# Reading a nanobody interface on a DUF59 protein

The target is a DUF59 domain-containing protein from a Candidatus Woesearchaeota archaeon, and the binder is a 120-residue nanobody.

Target sequence: MISKKELIEIFEDVIDPEINIDIWTMGLIYDYKIEKDRVWIKMTFTTPTCPFGPELIEEIKSKVLNKGLEFCDIDITFEPPWKPSEDLKEMLGIVD

Starting nanobody: QVQLQESGGGLVQAGGSLRLSCAASGRTDDITMMAWFRQTPGKEREFVAAIMWSRGTTLYADSVKGRLTISRGNAKNTVSLQMNVLKPDDTAVYYCAAFGREVGDYNTYWGQGTQVTVSS

Predicted starting complex, target first:
């Protein structure tokens, strides 16, 4: 069974290649559930057309399964769409 | 609840250097990033530099790139801003910020600021 801390550390190690910030700090993880032999993850990307989506999904799954779990389910959603905080937008240079 | 204490501000001649420090205390476990912002009177606060807590990745505003360096301090939960080749335009109140994140939650913590004054 993976701990909450271990799972968050995995998210912090997965970098969005367009922005060079980890997916946890960016707020791309919407929810997760940890069970004895599996993890379920609900997450998004900065846009629906993110070209790195499949690679990011595989990286997350690989890191979770390397902790000895049997199964890692990743649910991609854009509801709600990703909306960083105003402070984060300012740091990342994102202008709407 | 996170408390931030800045130090190291002061008066310096143009071309000089200062090192700012910020220490975070309290419940620091969920901090993912620490940053420096600055503000001159009558203007909006502007971003200066940030450091990601887990990997040490740094970000810089274009206006300070190459002159200011953010790094982790020697003490736990401390960041530093090394400020070199200072210009009068760098005169501002410098604020430390810490960013905490949980699933569905986001908290920003601010220090009280430290004054940096660069004379010509």

Residues are numbered sequentially along each chain, not by an antibody scheme. Every structure and binding outcome here is a prediction, with no experimental measurement behind it.

In the starting model, the binder's Met33, Phe37, Phe47 and Phe99 gather around Met91 on a target helix. CDR2 lies against the target's Ile21 and Glu12, while CDR3 reaches across its Trp24, Thr25, Ser85 and Asp87. Each mutant is compared with the working design, the best so far, and its changes are dropped unless noted.

## CDR2 and its surroundings

The binder's Thr57 only grazes the target's Asn20. Does T57N bring a gain, a loss or no real change in binding?

Result: A predicted gain, and T57N joins the working design. Asn57 hydrogen-bonds to the backbone of target Asn20, and the binder's Thr58 backbone also bonds to that residue, although binder Tyr106 loses its bond to target Ser85. The amide probably reaches the target loop better than threonine does.

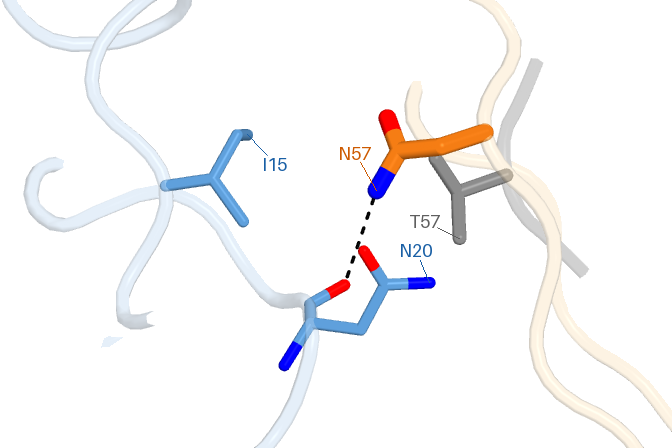
T57N beside Ile15 and Asn20, with the old side chain gray, the new one orange and target residues blue. These views use one predicted model apiece and draw its polar contacts as dashes; the text counts only contacts that most of the models share.

The binder's Ala50 makes faint contact with the target's Met91. Is A50E affinity-enhancing, affinity-reducing or affinity-neutral?

Result: Strongly affinity-reducing in the prediction. No reliable binding arrangement emerges, probably because a larger, charged side chain suits this hydrophobic spot poorly.

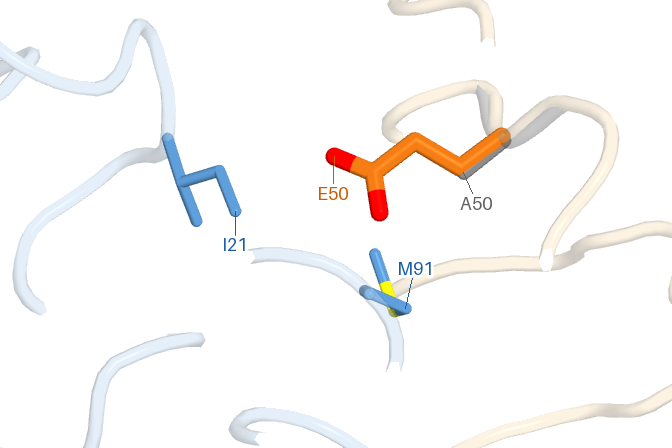
A50E laid onto the earlier design's pose, near target Ile21 and Met91.

The binder's Met52 rests on target Ile21, and its Tyr106 on Ser85. Its Arg55 lies against target Asp13 and Ile15, with a salt bridge and a backbone hydrogen bond to Asp13. How does M52R+R55S+Y106N alter the interaction?

Result: The predicted interaction is greatly diminished, with no dependable placement on the target. A charge beside Ile21 may be costly, but the three changes cannot be judged separately.

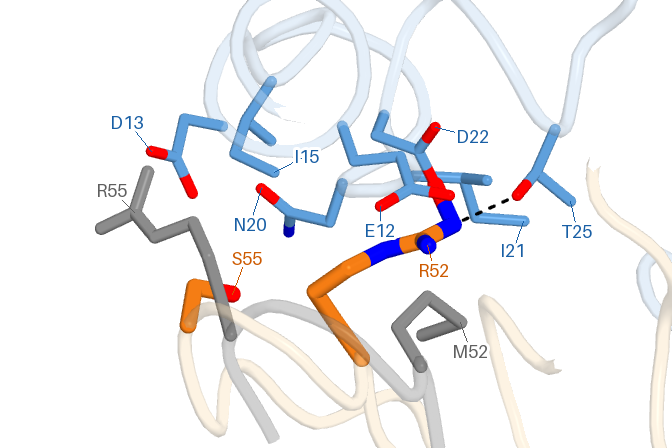
M52R and R55S, with target residues including Asp13, Ile15 and Ile21.

## The loops facing Trp24, Thr25 and Asp13

In CDR1, Thr32 touches the target's Trp24 and hydrogen-bonds to its Thr25. How would affinity compare in a mutant differing only by T32K?

Result: Lower predicted affinity. Lys32 turns to target Glu12 and forms a salt bridge, while binder Ser54 loses contact with Glu12 and the binder's Arg101 backbone gains a bond to target Trp24. These gains apparently fail to repay the loss of threonine's close polar fit.

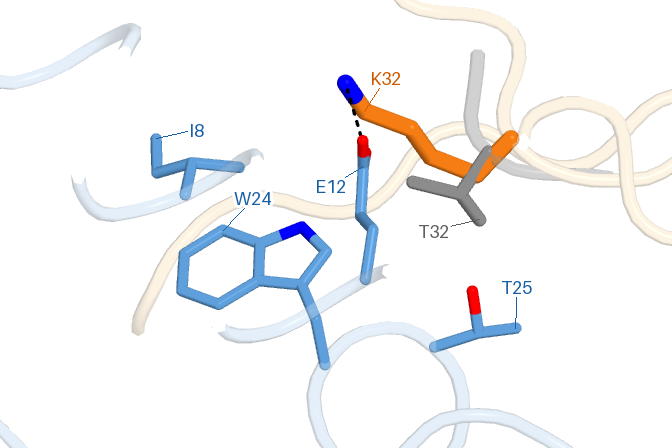
T32K among target Ile8, Glu12, Trp24 and Thr25.

Binder Arg55 pairs with target Asp13. In CDR3, Arg101 lies against target Trp24 and Gly27 and bonds to the Thr25 backbone, while Val103 touches target Trp24 and Tyr32. Is R55Y+R101S+V103Y a gain, a loss or no real change?

Result: A large predicted loss, without a trustworthy complex. Two long, flexible side chains go and two rings arrive, so the cause cannot be assigned from this mutant alone.

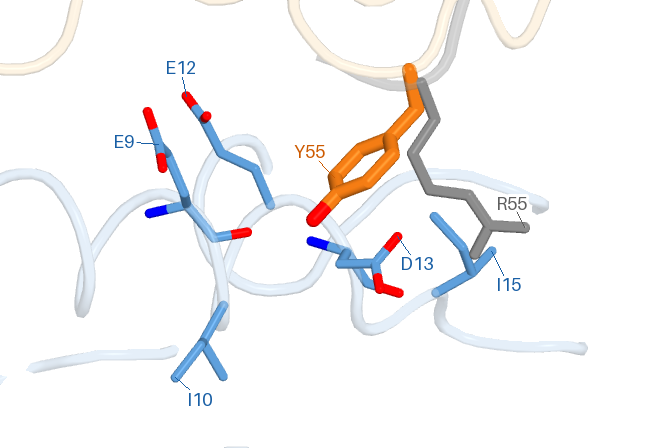
R55Y laid onto the earlier design's pose, near target Glu12, Asp13 and Ile15.

The binder's Arg101 and Val103 both lean on target Trp24, and its Tyr106 on Ser85. Does R101I+V103I+Y106L enhance affinity, reduce it or leave it alone?

Result: Predicted affinity falls sharply, and the binder finds no convincing position. Aliphatic replacements cannot offer side-chain hydrogen bonds, which may matter here, but no single change is isolated.

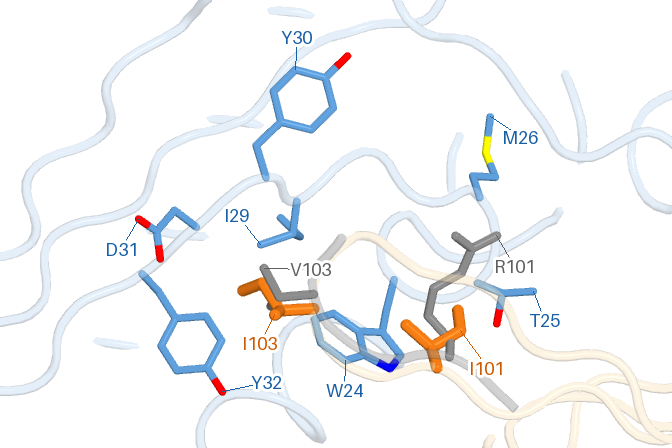
V103I and R101I, with target residues including Trp24, Thr25 and Tyr32.

Binder Thr32 sits against target Trp24, hydrogen-bonded to Thr25. What does T32I do to the interaction?

Result: The modelled interaction is greatly diminished, and the pose becomes uncertain. Isoleucine keeps threonine's branching but adds bulk and lacks the hydroxyl. Together with T32K, this suggests a need for a small polar residue.

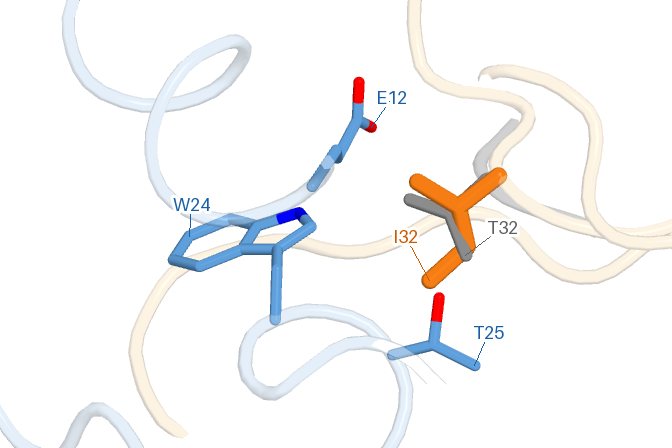
T32I near target Glu12, Trp24 and Thr25.

Binder Arg55 contacts target Ile15 and is salt-bridged to Asp13. With R55Y alone, would affinity be higher, lower or comparable?

Result: Far lower predicted affinity, with no credible complex. This change could by itself account for the outcome of the earlier triple mutant containing it. A rigid ring may fit badly here, though the mutant does not separate added bulk from lost charge.

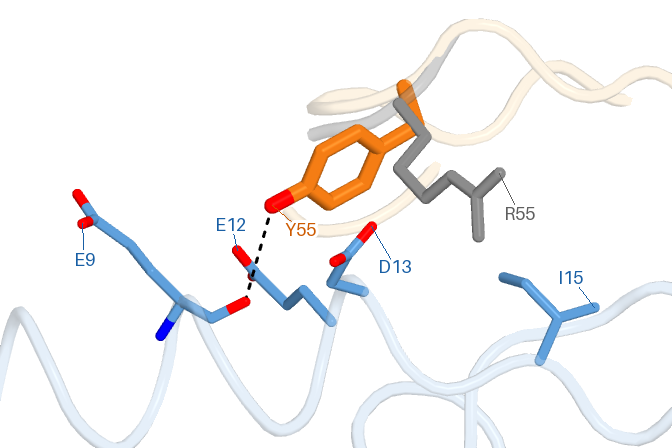
R55Y beside target Glu9, Glu12, Asp13 and Ile15.

## Along CDR3

The binder's Tyr106 rests against the target's Ser85. Say we introduce Y106W: gain, loss or no real change?

Result: A large predicted gain, and Y106W is kept. Trp106 contacts target Thr25 and Ser85 and hydrogen-bonds to Ser85 and Asp87. The broader indole, with its NH donor, probably bridges these parts of the target better than tyrosine. Elsewhere, binder Phe47 picks up target Glu90 and binder Leu59 picks up Ile21, while binder Thr32 shifts from Trp24 toward Thr25.

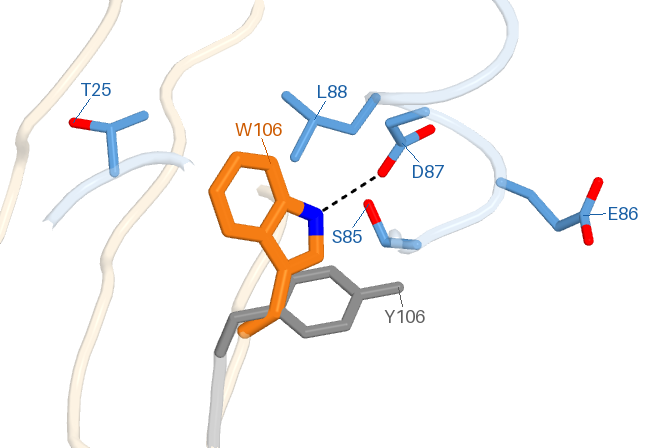
Y106W with target Thr25, Ser85, Asp87 and Leu88.

Binder Glu102 forms a salt bridge with the target's Lys4. Is E102T affinity-enhancing, affinity-reducing or affinity-neutral?

Result: Predicted to be affinity-neutral. Thr102 loses the bridge and only brushes target Trp24. A charge pair at the rim, competing with water, probably contributes little.

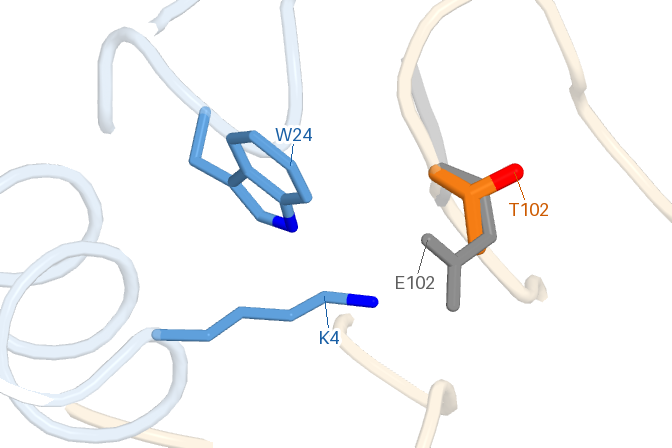
E102T near target Lys4 and Trp24.

## Around Asn20 and Ile21

The binder's Met52 lies against the target's Ile21. How does M52A alter the interaction?

Result: The predicted interaction is greatly diminished. Ala52 hardly reaches target Ile21 or Thr25, and the binder shifts. Its Phe37 leaves target Glu90 and Met91 for Asp87, its Ala50 meets Met91, and its Thr32 bonds to the backbone of Thr25 instead. The penalty may owe more to this repositioning than to the missing methionine contact itself.

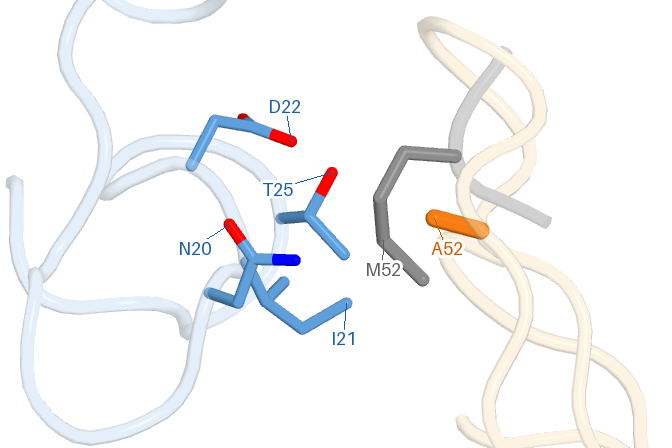
M52A with target Asn20, Ile21, Asp22 and Thr25.

Binder Thr32 bonds to target Thr25, binder Met33 touches Thr25 and Met91, and binder Leu59 touches Ile21. How would the affinity of T32M+M33T+L59Y compare?

Result: Far lower in the prediction, with no settled binding mode. Losing Thr32 is a plausible cause given its other replacements, but the shorter residue at 33 or the ring at 59 may also contribute.

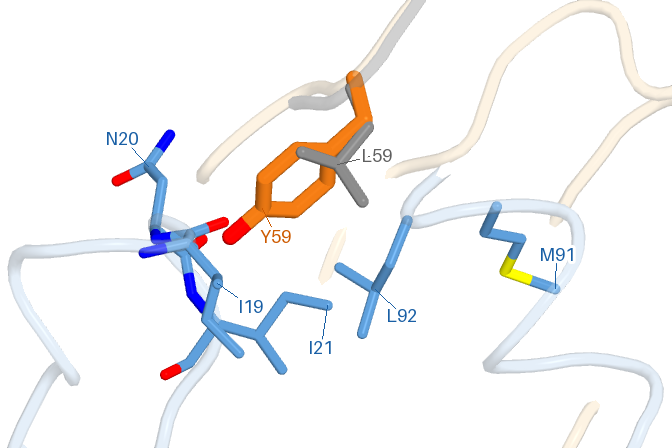
L59Y laid onto the earlier design's pose, with target residues including Ile21, Met91 and Leu92.

Binder Asn57 touches target Asn20 and hydrogen-bonds to its backbone. Does N57D bring a gain, a loss or no real change?

Result: A large predicted loss, leaving no reliable pose. Aspartate has nearly the same shape, so the likely trouble is chemical: it cannot donate the amide's hydrogen bond, and it brings negative charge to an acidic target.

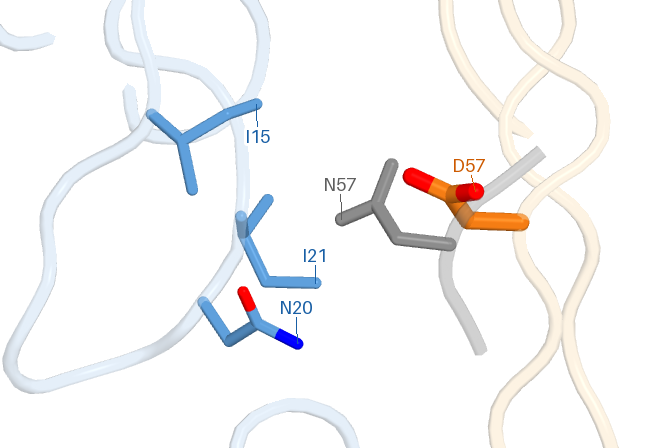
N57D near target Ile15, Asn20 and Ile21.

## The loops and their neighbours

The binder's Trp53, Asp105 and Asn107 make no consistent contact with the target. Is W53L+D105N+N107T affinity-enhancing, affinity-reducing or affinity-neutral?

Result: Predicted to be affinity-enhancing, and all three changes are kept. The new residues also stay clear of the target, though binder Arg101 gains a bond to the backbone of target Met26. Altered loop shape or reduced negative charge might help, but direct contacts do not explain the gain, and no one change earns the credit.

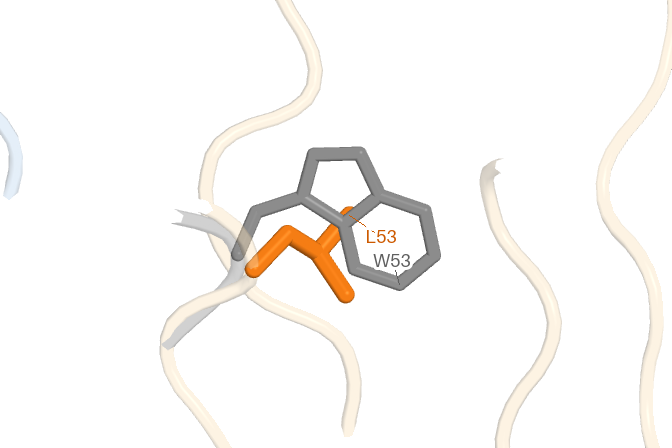
W53L, with no target residue close enough to be drawn.

Binder Met52 still rests on target Ile21. What does M52G do to the interaction?

Result: Its predicted strength is essentially unaltered. Gly52 makes no lasting contact, but binder Met33 moves from target Met91 to Ile21, and binder Leu59 and Trp106 take up Met91 as Phe37 leaves it. Neighbours apparently compensate. The contrast with M52A is not fully explained: glycine's flexibility may matter, as may the intervening changes, including adjacent Leu53.

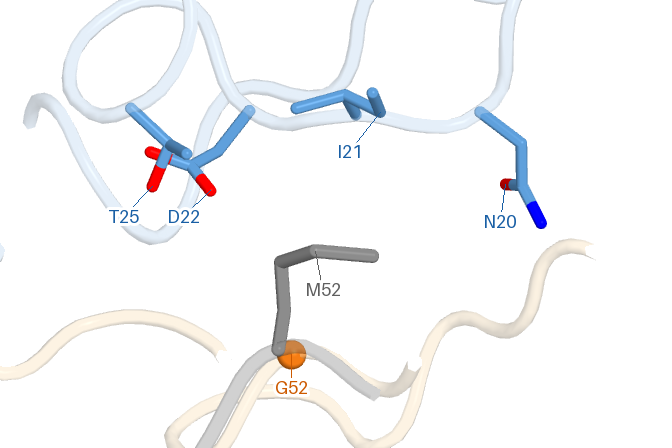
M52G with target Asn20, Ile21, Asp22 and Thr25.

Binder Arg101 lies across target Trp24, Thr25 and Gly27, bonding to the backbones of Thr25 and Met26. Would R101Q have higher, lower or comparable affinity?

Result: Comparable predicted affinity. Gln101 keeps the Trp24 contact and the bond to the Thr25 backbone, and its own backbone bonds to Trp24. Binder Glu102 also pairs with target Lys4. Reach and hydrogen bonding seem to matter more here than positive charge.

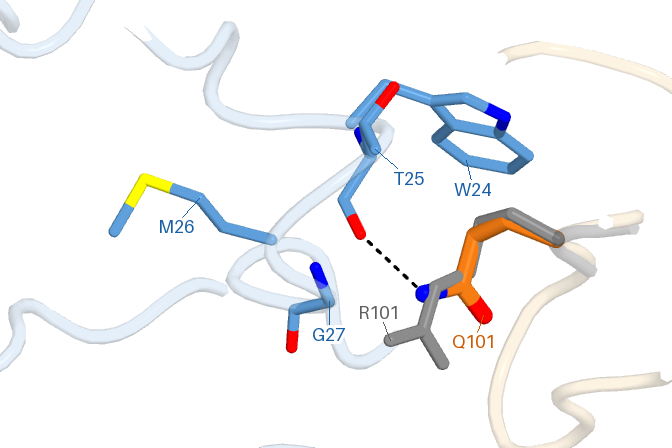
R101Q against target Trp24, Thr25, Met26 and Gly27.

The binder's Met33 sits between the target's Thr25 and Met91. Is M33R a gain, a loss or no real change?

Result: A large predicted loss, with no dependable complex. Arginine probably forces a bulky charged group into a largely nonpolar space that methionine fills comfortably.

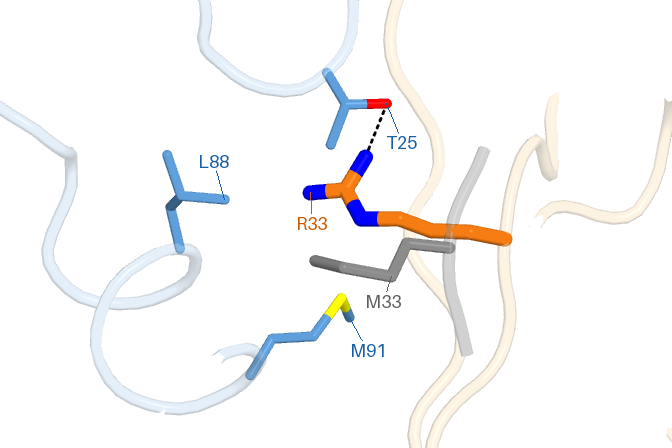
M33R among target Thr25, Leu88 and Met91.

Binder Arg55 touches target Asp13 and forms a salt bridge with it. Does R55A enhance affinity, reduce it or leave it alone?

Result: Predicted affinity is about the same. Ala55 only skims target Glu12 and Ile15, so the bridge appears dispensable in this design. R55Y therefore more likely suffered from its ring than from lost charge, although it was made in an earlier working design.

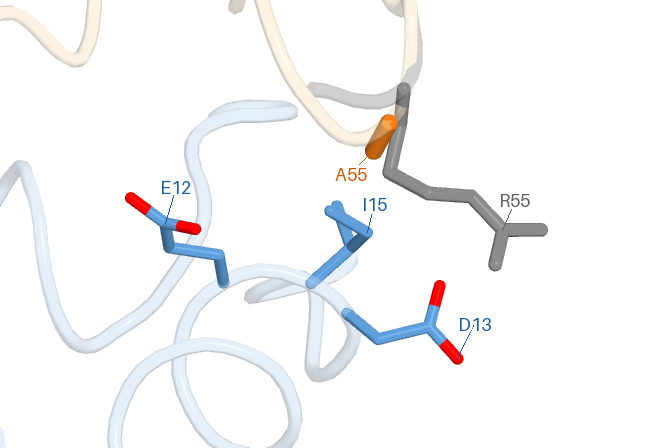
R55A near target Glu12, Asp13 and Ile15.

## What the target favors

The best design carries W53L+T57N+D105N+Y106W+N107T. It is predicted to bind far better than the start, with a confidently modelled interface.

Final nanobody: QVQLQESGGGLVQAGGSLRLSCAASGRTDDITMMAWFRQTPGKEREFVAAIMLSRGNTLYADSVKGRLTISRGNAKNTVSLQMNVLKPDDTAVYYCAAFGREVGNWTTYWGQGTQVTVSS

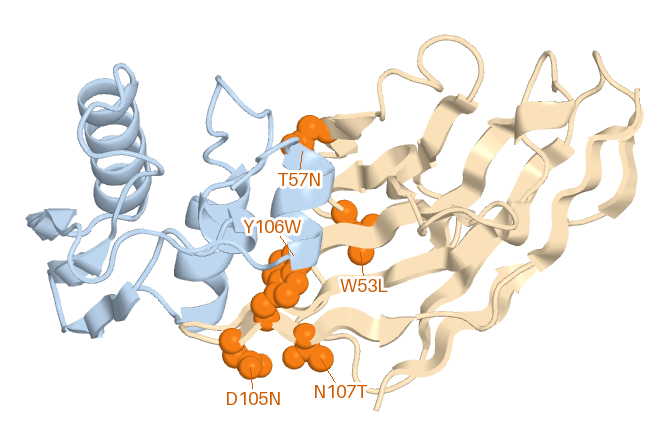
The final complex, with the target pale blue, the binder pale orange and side chains differing from the start as orange spheres.

The predictions favor a nonpolar cradle for the target's Met91, supplied by binder Met33, Phe37, Phe47 and Phe99, with small Ala50 nearby. Binder Met52 and Leu59 cover target Ile21, although glycine can serve at 52 when neighbours compensate.

Around this core, they favor well-placed hydrogen bonds: a small hydroxyl at binder 32 for target Thr25, a neutral amide at 57 for the Asn20 backbone, and tryptophan at 106 spanning Thr25 and Ser85. Binder 101 suits a long donor, arginine or glutamine, against target Trp24 and the Thr25 backbone. The rim salt bridges from binder 55 and 102 each appear optional.

The predictions argue against charge at binder 33 or 50, an acid at 57, larger residues at 32, tyrosine at 55 and, in the setting tried, alanine at 52.